Target, a DUF1330 domain-containing protein from Pseudomonadota: MHLIEILLPLRDADGEAFPAEYYDDLAQHLTDKFGGVTSFLRAPAEGRWHGGGATQREDIAVMEVMARSFDREWWAALKNELTAKFRQEELIVRCQMVELL

Starting antibody Fv, with heavy (HC) and light (LC) chains each numbered sequentially: VH: DVQLQESGPSLVKPSQTLSLTCSVTGDSISRYYWSWIRKFPGNRLEYMGYVRTKGKAYYNPSLKSRISITRDTSKNQYYLDLNSVTTEDTATYYCANDLLYYWGQGTLVTVSA VL: DIVLTQSPATLSVTPGNSVSLSCRASQSIKAGLHWYQQKSHESPRLLIKYAYRRASGIPSRFSGSGSGTDFTLSINSVETEDFGMYFCQQQYSRPRTFGGGTKLEIK

Co-folded model of the target and the binder:
Amino acid sequence: MHLIEILLPLRDADGEAFPAEYYDDLAQHLTDKFGGVTSFLRAPAEGRWHGGGATQREDIAVMEVMARSFDREWWAALKNELTAKFRQEELIVRCQMVELL
Amino acid sequence: DVQLQESGPSLVKPSQTLSLTCSVTGDSISRYYWSWIRKFPGNRLEYMGYVRTKGKAYYNPSLKSRISITRDTSKNQYYLDLNSVTTEDTATYYCANDLLYYWGQGTLVTVSA
Amino acid sequence: DIVLTQSPATLSVTPGNSVSLSCRASQSIKAGLHWYQQKSHESPRLLIKYAYRRASGIPSRFSGSGSGTDFTLSINSVETEDFGMYFCQQQYSRPRTFGGGTKLEIK
């Protein structure tokens, strides 16, 4: 089993919340493909490691899916979609192997 | 289901303000960004602008000084005001959500003396 | 402004045959291209979003490909209800723009 996590911003560059439809659309897409999705808010840990300036780490939305297979092309296309939709330079999609007991 | 319906005058005189309403049913407008699009004679589409959840709007630069897009969450409606119209503003006007998968049926507005 | 150039302007096809419609962006829009169908006297209907993703309820004979500047909408085995106008649209960069359209008509 693959555990895939999608890390999404909550606010645009002007500090205004993205519309709920963006998250609902993605959740529906993932549910249709994988049969379910888990969404939660995550506060990042501190990120003040280097750079000396103020570190502005904000809360993020995380969507998780479990999949029997990992189609890299499908996920690359989704990452491109989300990068464009959320107007990001780089959007994080992580995958790790897990066992269901 | 989300449904959108445009309403307003079908005829506007030059130099007047074109005002349209989009009525939304099936969900709260606060969950979406909302757009106005128009289709000119000859099948040319123009994206006019959108309004975000807190009311800040983005406008096509070609319309910048003439356009206003506003909303009223208590009525579940959003609005287009286009000032100082000319015959070149004759078009079918559509309301739509930001992701452009909910569309109204469109309303033809003719600008004529 | 990002200019979307659609070609051909008109495409005549016999039902059952397959076609490809082209949309070219003047600058990279990554995967930020969307395809719409509009029949006479109807509102636009979303077919494909973000270059690849078919909208809900769209038949599998419609597919999209491309990224960056060159994008293609493919229609396998065109059916009679597929005739009409096809537009590409981008929301990657402001202002958001539409292509000029391709008319798909019966041969």
């Amino acid at each position: 089993m693959h555990l895939i996590e999608i890390l999404l911003p909550l606010r645009d560059a002007d500090g205004e919340a993205f519309p709920a439809e963006y998250y609902d659309d993605l959740a529906q897409h993932l549910t249709d493909k994988f049969g379910g999705v888990t969404s939660f808010l995550r506060a990042p840990a501190e990120g003040r490691w280097h750079g000396g300036g103020a570190t502005q780490r904000e809360d993020i939305a995380v969507m998780e899916v479990m999949a029997r297979s990992f189609d890299r092309e499908w996920w690359a296309a989704l990452k491109n979609e989300l990068t464009a939709k959320f107007r990001q330079e780089e959007l994080i999609v992580r995958c790790q192997m897990v066992e269901l007991l | 289901d989300v449904q959108l319906q445009e309403s307003g005058p079908s005829l506007v005189k030059p130099s007047q303000t074109l005002s349209l309403t989009c009525s939304v049913t099936g969900d709260s407008i606060s969950r979406y960004y909302w757009s106005w699009i128009r289709k000119f004679p000859g099948n040319r589409l123009e994206y006019m602008g959108y309004v975000r959840t807190k009311g800040k709007a983005y406008y096509n630069p070609s319309l910048k000084s003439r356009i206003s897009i506003t909303r009223d969450t208590s009525k579940n409606q959003y609005y287009l005001d286009l000032n100082s119209v000319t015959t070149e503003d004759t078009a079918t006007y559509y309301c739509a959500n930001d992701l452009l998968y909910y569309w109204g049926q469109g309303t033809l507005v003719t600008v004529s003396a | 402004d990002i200019v979307l150039t659609q070609s051909p302007a008109t495409l005549s096809v016999t039902p059952g045959n397959s076609v490809s419609l082209s949309c070219r962006a003047s600058q990279s829009i990554k995967a930020g291209l969307h395809w719409y169908q509009q029949k006479s006297h109807e509102s636009p209907r979303l077919l494909i979003k973000y270059a690849y993703r078919r909208a809900s309820g769209i038949p599998s004979r419609f597919s999209g490909s491309g990224s960056g500047t060159d994008f293609t909408l493919s229609i396998n085995s065109v059916e009679t209800e597929d005739f009409g106008m096809y537009f590409c649209q981008q929301q990657y960069s402001r202002p958001r723009t539409f292509g000029g359209g391709t008319k798909l008509e019966i041969k």

The structures and effects described here come from a model, so they are plausible predictions that no measurement has verified.

## Candidate 1

What follows from HC p.Lys54Asn, p.Asn97Arg and p.Leu99Ile with LC p.Tyr50Lys? HC Lys54 grazes target Glu16, HC Asn97 hydrogen-bonds to target Glu21, and HC Leu99 rests on target Glu21, Tyr22 and Asp25. LC Tyr50 covers Glu81, Ala84 and Lys85 (residues without a chain label are always the target's).

Prediction: The set is predicted to diminish binding sharply, so the starting antibody remains the working design. No reliable complex emerges. Arginine may be too long for HC 97, and lysine at LC 50 may repel Lys85.

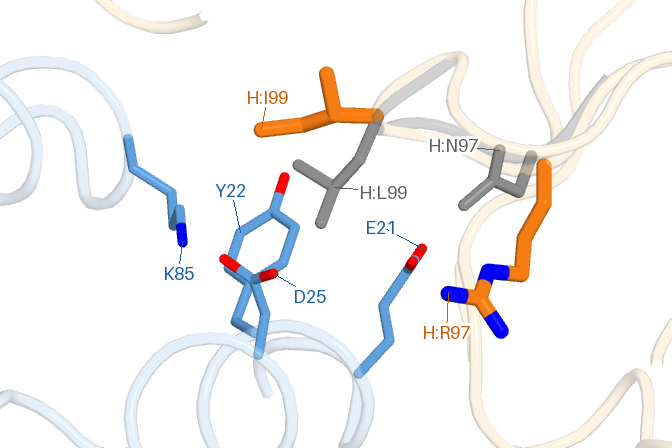
HC p.Leu99Ile and p.Asn97Arg overlaid on the earlier pose near Glu21, Tyr22 and Asp25, with old side chains gray, new ones orange and target residues blue. Throughout, dashed lines are the polar contacts of just the one model drawn; the text counts only contacts that most of the models share.

## Candidate 2

HC Tyr32 leans on Glu21, HC Asp98 hydrogen-bonds to Tyr22 near the like-charged Glu21, and HC Leu99 touches Glu21, Tyr22 and Asp25. How do HC p.Tyr32Asn, p.Asp98Leu and p.Leu99Trp fare?

Prediction: They are predicted to diminish binding greatly and are dropped. HC Asn32 bonds to the target backbone and HC Trp99 reaches Lys85, but HC Leu98 cannot hydrogen-bond to Tyr22. HC Arg52 also loses Asp14, suggesting that the added bulk shifts neighboring loops.

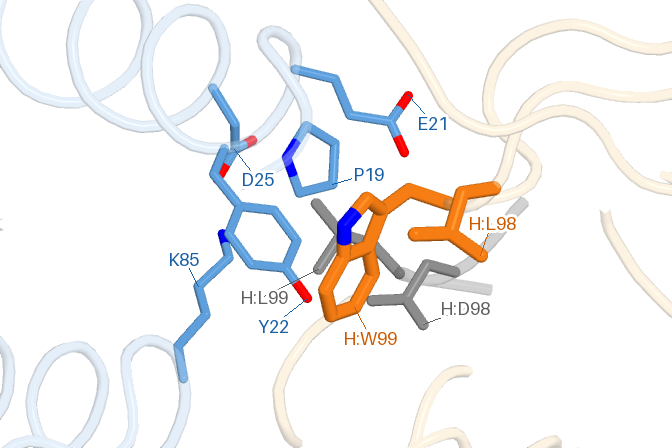
HC p.Leu99Trp and p.Asp98Leu beside Glu21, Tyr22 and Lys85.

## Candidate 3

What about HC p.Tyr33Ile, p.Thr53Arg and p.Leu99Asn with LC p.Arg53Ser? HC Tyr33 bonds to the Ala17 backbone and, like HC Thr53, touches Pro19. HC Leu99 meets Glu21, Tyr22 and Asp25. LC Arg53 forms salt bridges with Asp25 and Glu81 and bonds to His29, near Lys85.

Prediction: This candidate is predicted to diminish binding severely and is discarded. Its placement is too uncertain to assign contacts, though losing a positive charge between acidic residues is a plausible cost.

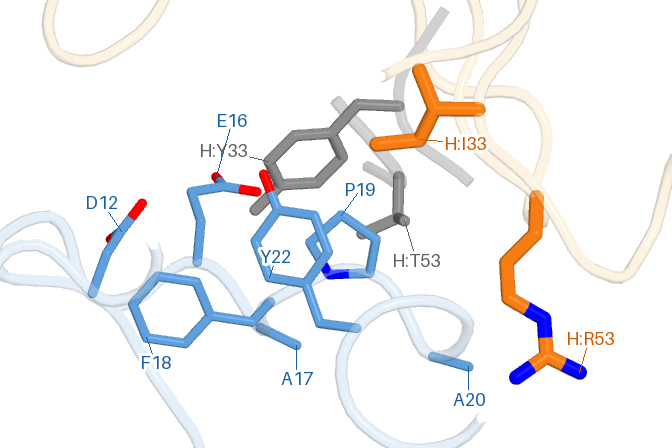
HC p.Tyr33Ile and p.Thr53Arg near Ala17 and Pro19.

## Candidate 4

HC Arg31 pairs with Asp24 and makes backbone bonds to Ala20 and Glu21, while HC Lys56 skims Glu16. HC Leu99 lies against Glu21, Tyr22 and Asp25, and LC Tyr50 against Glu81, Ala84 and Lys85. What do HC p.Arg31His, p.Lys56Arg and p.Leu99Ile with LC p.Tyr50Phe do?

Prediction: Binding is predicted to stay about level, and the working design is unchanged. HC His31 keeps the backbone bonds but loses Asp24, perhaps offset by HC Arg56 pairing with Glu16. HC Ile99 lets go of Asp25. LC Phe50 retains tyrosine's packing, so the hydroxyl seems dispensable.

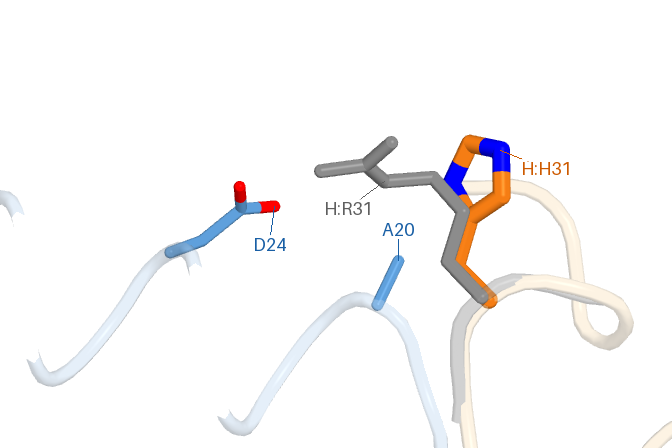
HC p.Arg31His beside Ala20 and Asp24.

## Candidate 5

How does the interface take HC p.Asn97Pro and p.Leu99Phe with LC p.Gly32Ser and p.Arg53Tyr? HC Asn97 bonds to Glu21, and HC Leu99 contacts Glu21, Tyr22 and Asp25. LC Gly32 brushes Ala84, and LC Arg53 engages Asp25, His29 and Glu81.

Prediction: These mutations are predicted to diminish binding steeply, and none is kept. HC Pro97 loses Glu21, HC Phe99 lies on Tyr22 and Lys85, and LC Tyr53 holds only His29. The polar links to acidic residues are probably missed.

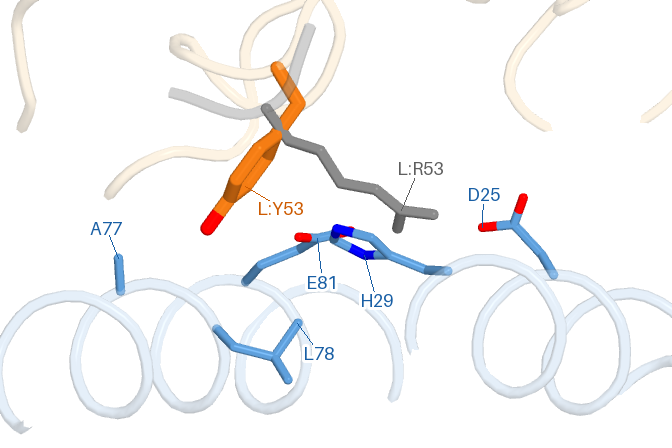
LC p.Arg53Tyr among Asp25, His29 and Glu81.

## Candidate 6

HC Tyr33 contacts Ala17 and Pro19, HC Asp98 bonds to Tyr22, HC Tyr101 bonds to Glu21, and LC Tyr50 spans Glu81, Ala84 and Lys85. What comes of HC p.Tyr33Leu, p.Asp98Gly and p.Tyr101Asn with LC p.Tyr50Met?

Prediction: The combination is predicted to diminish binding and is set aside. HC Leu33 touches Pro19 and Glu21, but the side-chain bonds from HC 98 and 101 vanish, and LC Met50 misses Ala84. HC Arg31 loses its backbone bonds too, so the cost is probably shared.

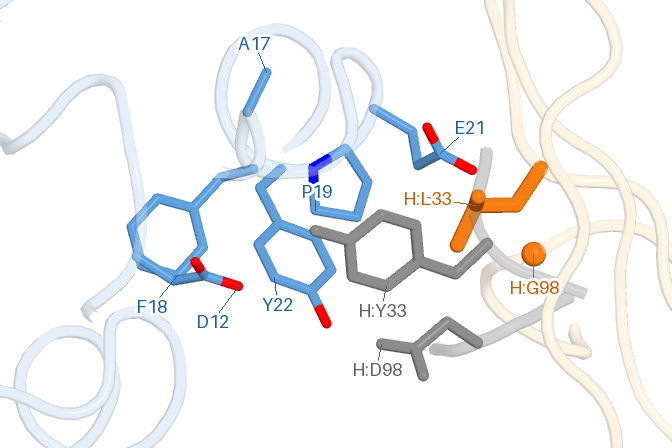
HC p.Tyr33Leu and p.Asp98Gly near Pro19, Glu21 and Tyr22.

## Candidate 7

What happens with HC p.Asp98Tyr and LC p.Ala31Leu and p.Tyr92Arg? HC Asp98 bonds to Tyr22, LC Ala31 sits on Asn80, and LC Tyr92 on Ala84.

Prediction: They are predicted to diminish binding drastically and go no further. The model finds no convincing arrangement. Crowding at HC 98 or repulsion between LC Arg92 and Arg87 could contribute.

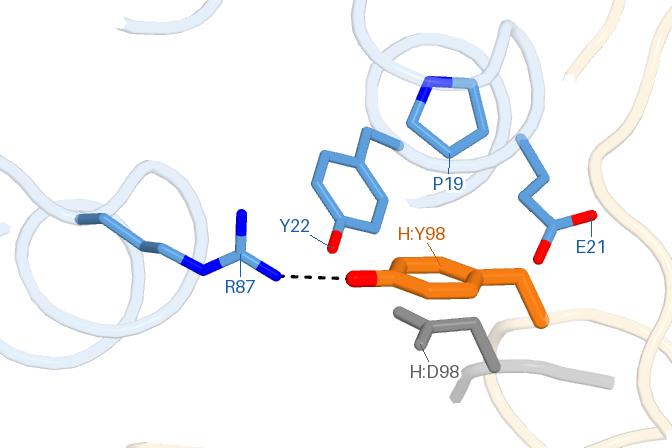
HC p.Asp98Tyr near Glu21, Tyr22 and Arg87.

## Candidate 8

HC Asp98 and HC Tyr101 bond to Tyr22 and Glu21 respectively, and LC Tyr50 covers Glu81, Ala84 and Lys85. What is the effect of HC p.Asp98Gly and p.Tyr101Arg with LC p.Tyr50Asp?

Prediction: The trio is predicted to diminish binding, so the working design stands. HC Gly98 loses Tyr22, and HC Arg101 finds no lasting partner. LC Asp50 gives up Ala84 and Lys85 and faces Glu81, which likely repels it.

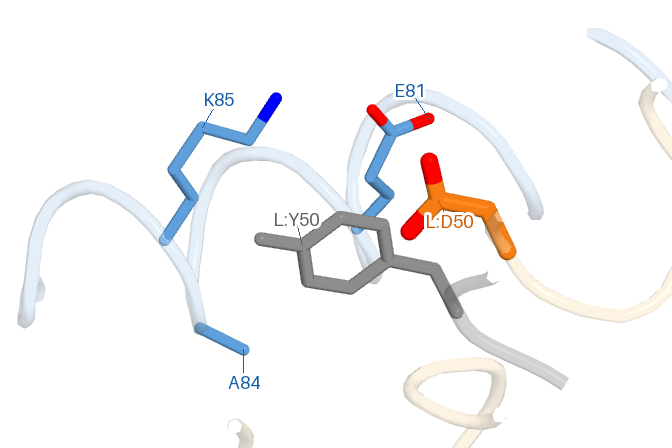
LC p.Tyr50Asp beside Glu81, Ala84 and Lys85.

## Candidate 9

How do HC p.Tyr33His and p.Arg52Lys with LC p.Gly32Ala compare? HC Tyr33 contacts Ala17 and Pro19, HC Arg52 pairs with Asp12 and Asp14 and touches Glu16, and LC Gly32 brushes Ala84.

Prediction: They are predicted to boost binding, and all enter the working design. HC His33 keeps Pro19 but not Ala17, HC Lys52 preserves the salt bridges, and LC Ala32 still only brushes Ala84. HC Tyr58 gains a bond to Asp14, and HC Asp98 no longer crowds Glu21. A subtle resettling may help, but the contacts offer no clear explanation.

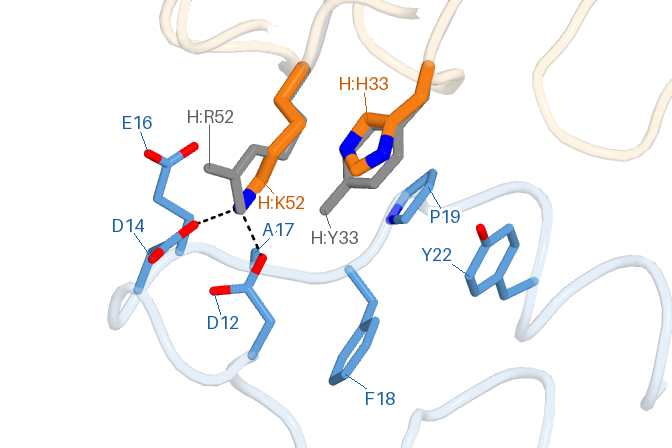
HC p.Arg52Lys and p.Tyr33His near Asp12, Asp14, Glu16 and Pro19.

## Candidate 10

LC Ala31 now only grazes Asn80, LC Tyr92 grazes Arg87, and LC Arg96 has no stable partner. What do LC p.Ala31Val, p.Tyr92Asn and p.Arg96Tyr bring?

Prediction: This set is predicted to boost binding and is carried forward. LC Val31 nestles against Asn80, the LC Asn92 backbone bonds to Arg87, and LC Tyr96 both bonds to and rests on Arg87. Neutral partners probably suit that arginine better than a nearby positive charge, although HC Asn97 loses Glu21.

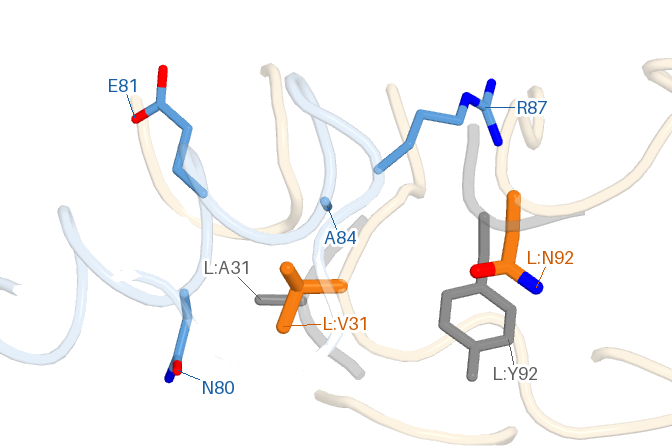
LC p.Ala31Val and p.Tyr92Asn beside Asn80, Ala84 and Arg87.

## Candidate 11

What results from HC p.Lys54Ser, p.Asp98Glu and p.Leu99Thr with LC p.Gln91Ser? HC Lys54 skims Glu16, HC Asp98 bonds to Tyr22, HC Leu99 now touches Tyr22 and Lys85, and the LC Gln91 backbone bonds to Arg87.

Prediction: Together they are predicted to boost binding, and the working design takes them all. HC Ser54 bonds to Glu16, and HC Thr99 bonds to Glu21 while touching Tyr22. HC Glu98 and LC Ser91 keep their predecessors' bonds. HC Lys52 adds a salt bridge to Glu16, and HC Asn97 regains Glu21. Small hydroxyl side chains appear to suit these carboxylates.

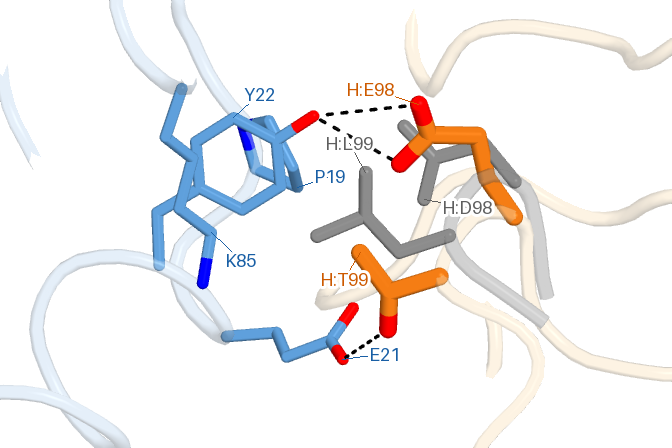
HC p.Leu99Thr and p.Asp98Glu beside Glu21 and Tyr22.

## Candidate 12

HC Tyr32 leans on Glu21, HC Thr99 bonds to Glu21 and touches Tyr22, and LC Tyr96 bonds to Arg87. How do HC p.Tyr32Arg and p.Thr99Trp with LC p.Tyr96Asn perform?

Prediction: They are predicted to diminish binding and are not adopted. HC Arg32 gains a salt bridge to Glu21, and HC Trp99 spreads to Asp25 and Lys85. That apparently fails to repay the lost threonine bond and LC Asn96's detachment from Arg87.

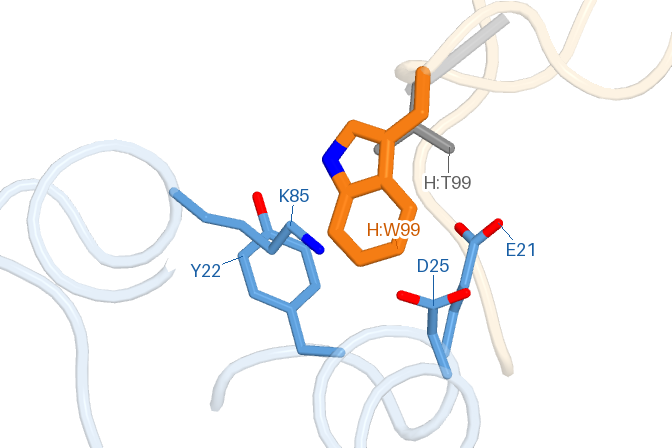
HC p.Thr99Trp among Glu21, Tyr22, Asp25 and Lys85.

## Candidate 13

What about HC p.Ser54Asp with LC p.Tyr50Trp, p.Arg53Val and p.Ser91Thr? HC Ser54 bonds to Glu16, and LC Tyr50 covers Glu81, Ala84 and Lys85. LC Arg53 bridges Asp25 and Glu81, and the LC Ser91 backbone bonds to Arg87.

Prediction: The group is predicted to diminish binding heavily and is dropped. LC Trp50 keeps the packing, but LC Val53 forms no salt bridges and LC Thr91 slips from Arg87. HC Asp54 sits against the like-charged Glu16, and HC Lys52 loses Asp12 and Asp14. Poorer charge matching is the likely cause.

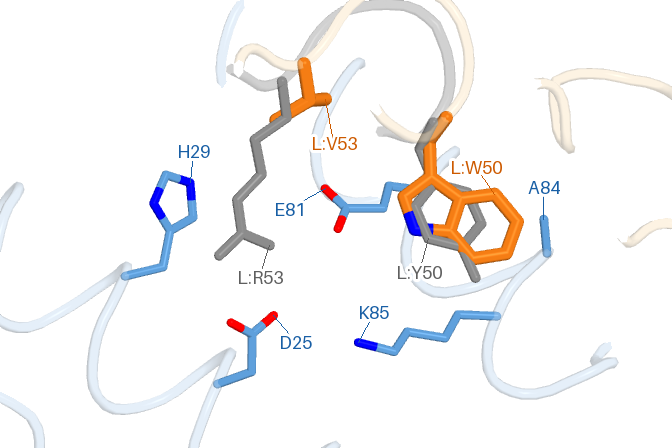
LC p.Tyr50Trp and p.Arg53Val near Asp25, Glu81 and Lys85.

## Candidate 14

HC Asn97 bonds to Glu21, LC Arg53 pairs with Asp25 and Glu81, and LC Arg94 lies near the like-charged Arg87. What follows from HC p.Asn97Asp with LC p.Arg53Trp and p.Arg94Pro?

Prediction: These are predicted to diminish binding sharply, leaving the working design as it is. LC Trp53 lies across His29, Trp74, Ala77 and Leu78 and bonds to Glu81, while LC Pro94 leaves Arg87. HC Asp97 and HC Thr99 both lose Glu21, possibly through charge repulsion. Broader packing seems not to cover the lost polar links.

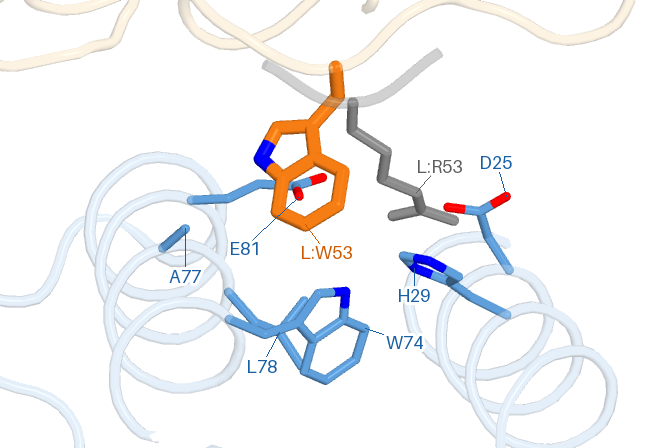
LC p.Arg53Trp among Asp25, His29, Trp74 and Glu81.

## Candidate 15

How do HC p.Tyr32Val, p.His33Ile and p.Thr99Val with LC p.Tyr50Lys fare? HC Tyr32 touches Glu21, HC His33 touches Pro19, HC Thr99 engages Glu21 and Tyr22, and LC Tyr50 covers Glu81, Ala84 and Lys85.

Prediction: This candidate is predicted to diminish binding greatly and is discarded. No dependable binding mode appears. Losing the flat rings and the threonine hydroxyl may each contribute.

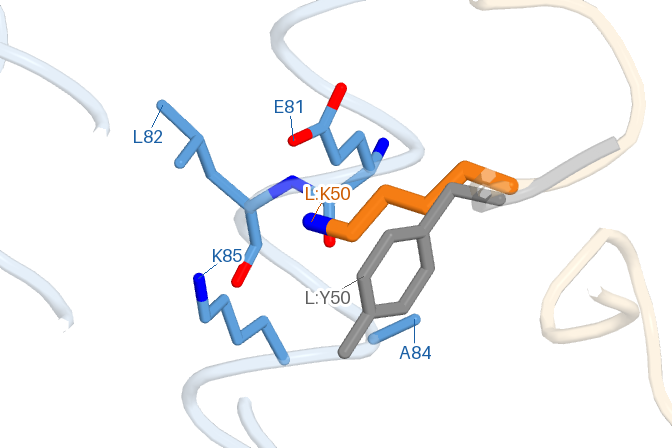
LC p.Tyr50Lys overlaid on the earlier pose near Glu81, Ala84 and Lys85.

## The resulting design

Candidate 11, which also carries the mutations of candidates 9 and 10, is the best overall. It is predicted to bind far better than the starting antibody, with a confidently modelled interface.

Its sequence: VH: DVQLQESGPSLVKPSQTLSLTCSVTGDSISRYHWSWIRKFPGNRLEYMGYVKTSGKAYYNPSLKSRISITRDTSKNQYYLDLNSVTTEDTATYYCANETLYYWGQGTLVTVSA VL: DIVLTQSPATLSVTPGNSVSLSCRASQSIKVALHWYQQKSHESPRLLIKYAYRRASGIPSRFSGSGSGTDFTLSINSVETEDFGMYFCQQSNSRPYTFGGGTKLEIK

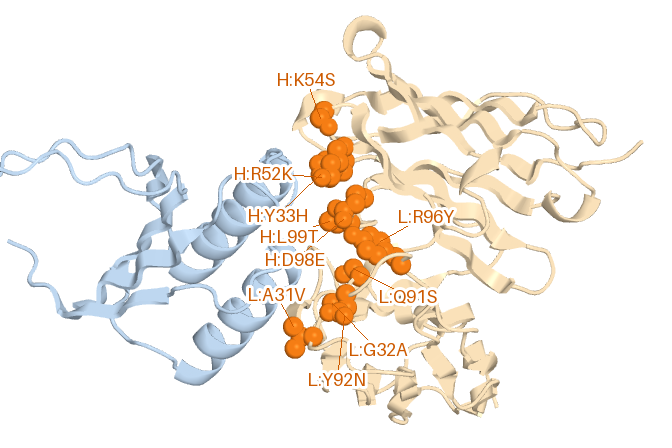
The whole final complex, with the target pale blue, the binder pale orange and side chains that differ from the start as orange spheres.

## What does this target want?

The predictions favor positive charges and small hydrogen-bond donors against the target's acidic residues, though no mutation is tested alone. HC Lys52, HC Ser54, HC Lys56 and HC Tyr58 serve the Asp12, Asp14 and Glu16 loop. HC Arg31 meets Asp24, LC Lys49 meets Asp25, and LC Arg53 bridges Asp25 and Glu81.

Around Glu21 and Tyr22, they favor asparagine at HC 97, an acidic hydrogen-bond acceptor at HC 98 and threonine at HC 99. Rings suit HC 32 against Glu21, HC 33 against Pro19, and LC 50 across Glu81, Ala84 and Lys85. Valine at LC 31 fits Asn80, while Arg87 takes backbone bonds from LC 91 and 92 and a neutral tyrosine at LC 96.

The changes to avoid are those found only in candidates with weaker predicted binding: replacing LC Arg53 or HC Asn97, large aromatics at HC 98 or 99, aspartate at HC 54, and either charge at LC 50.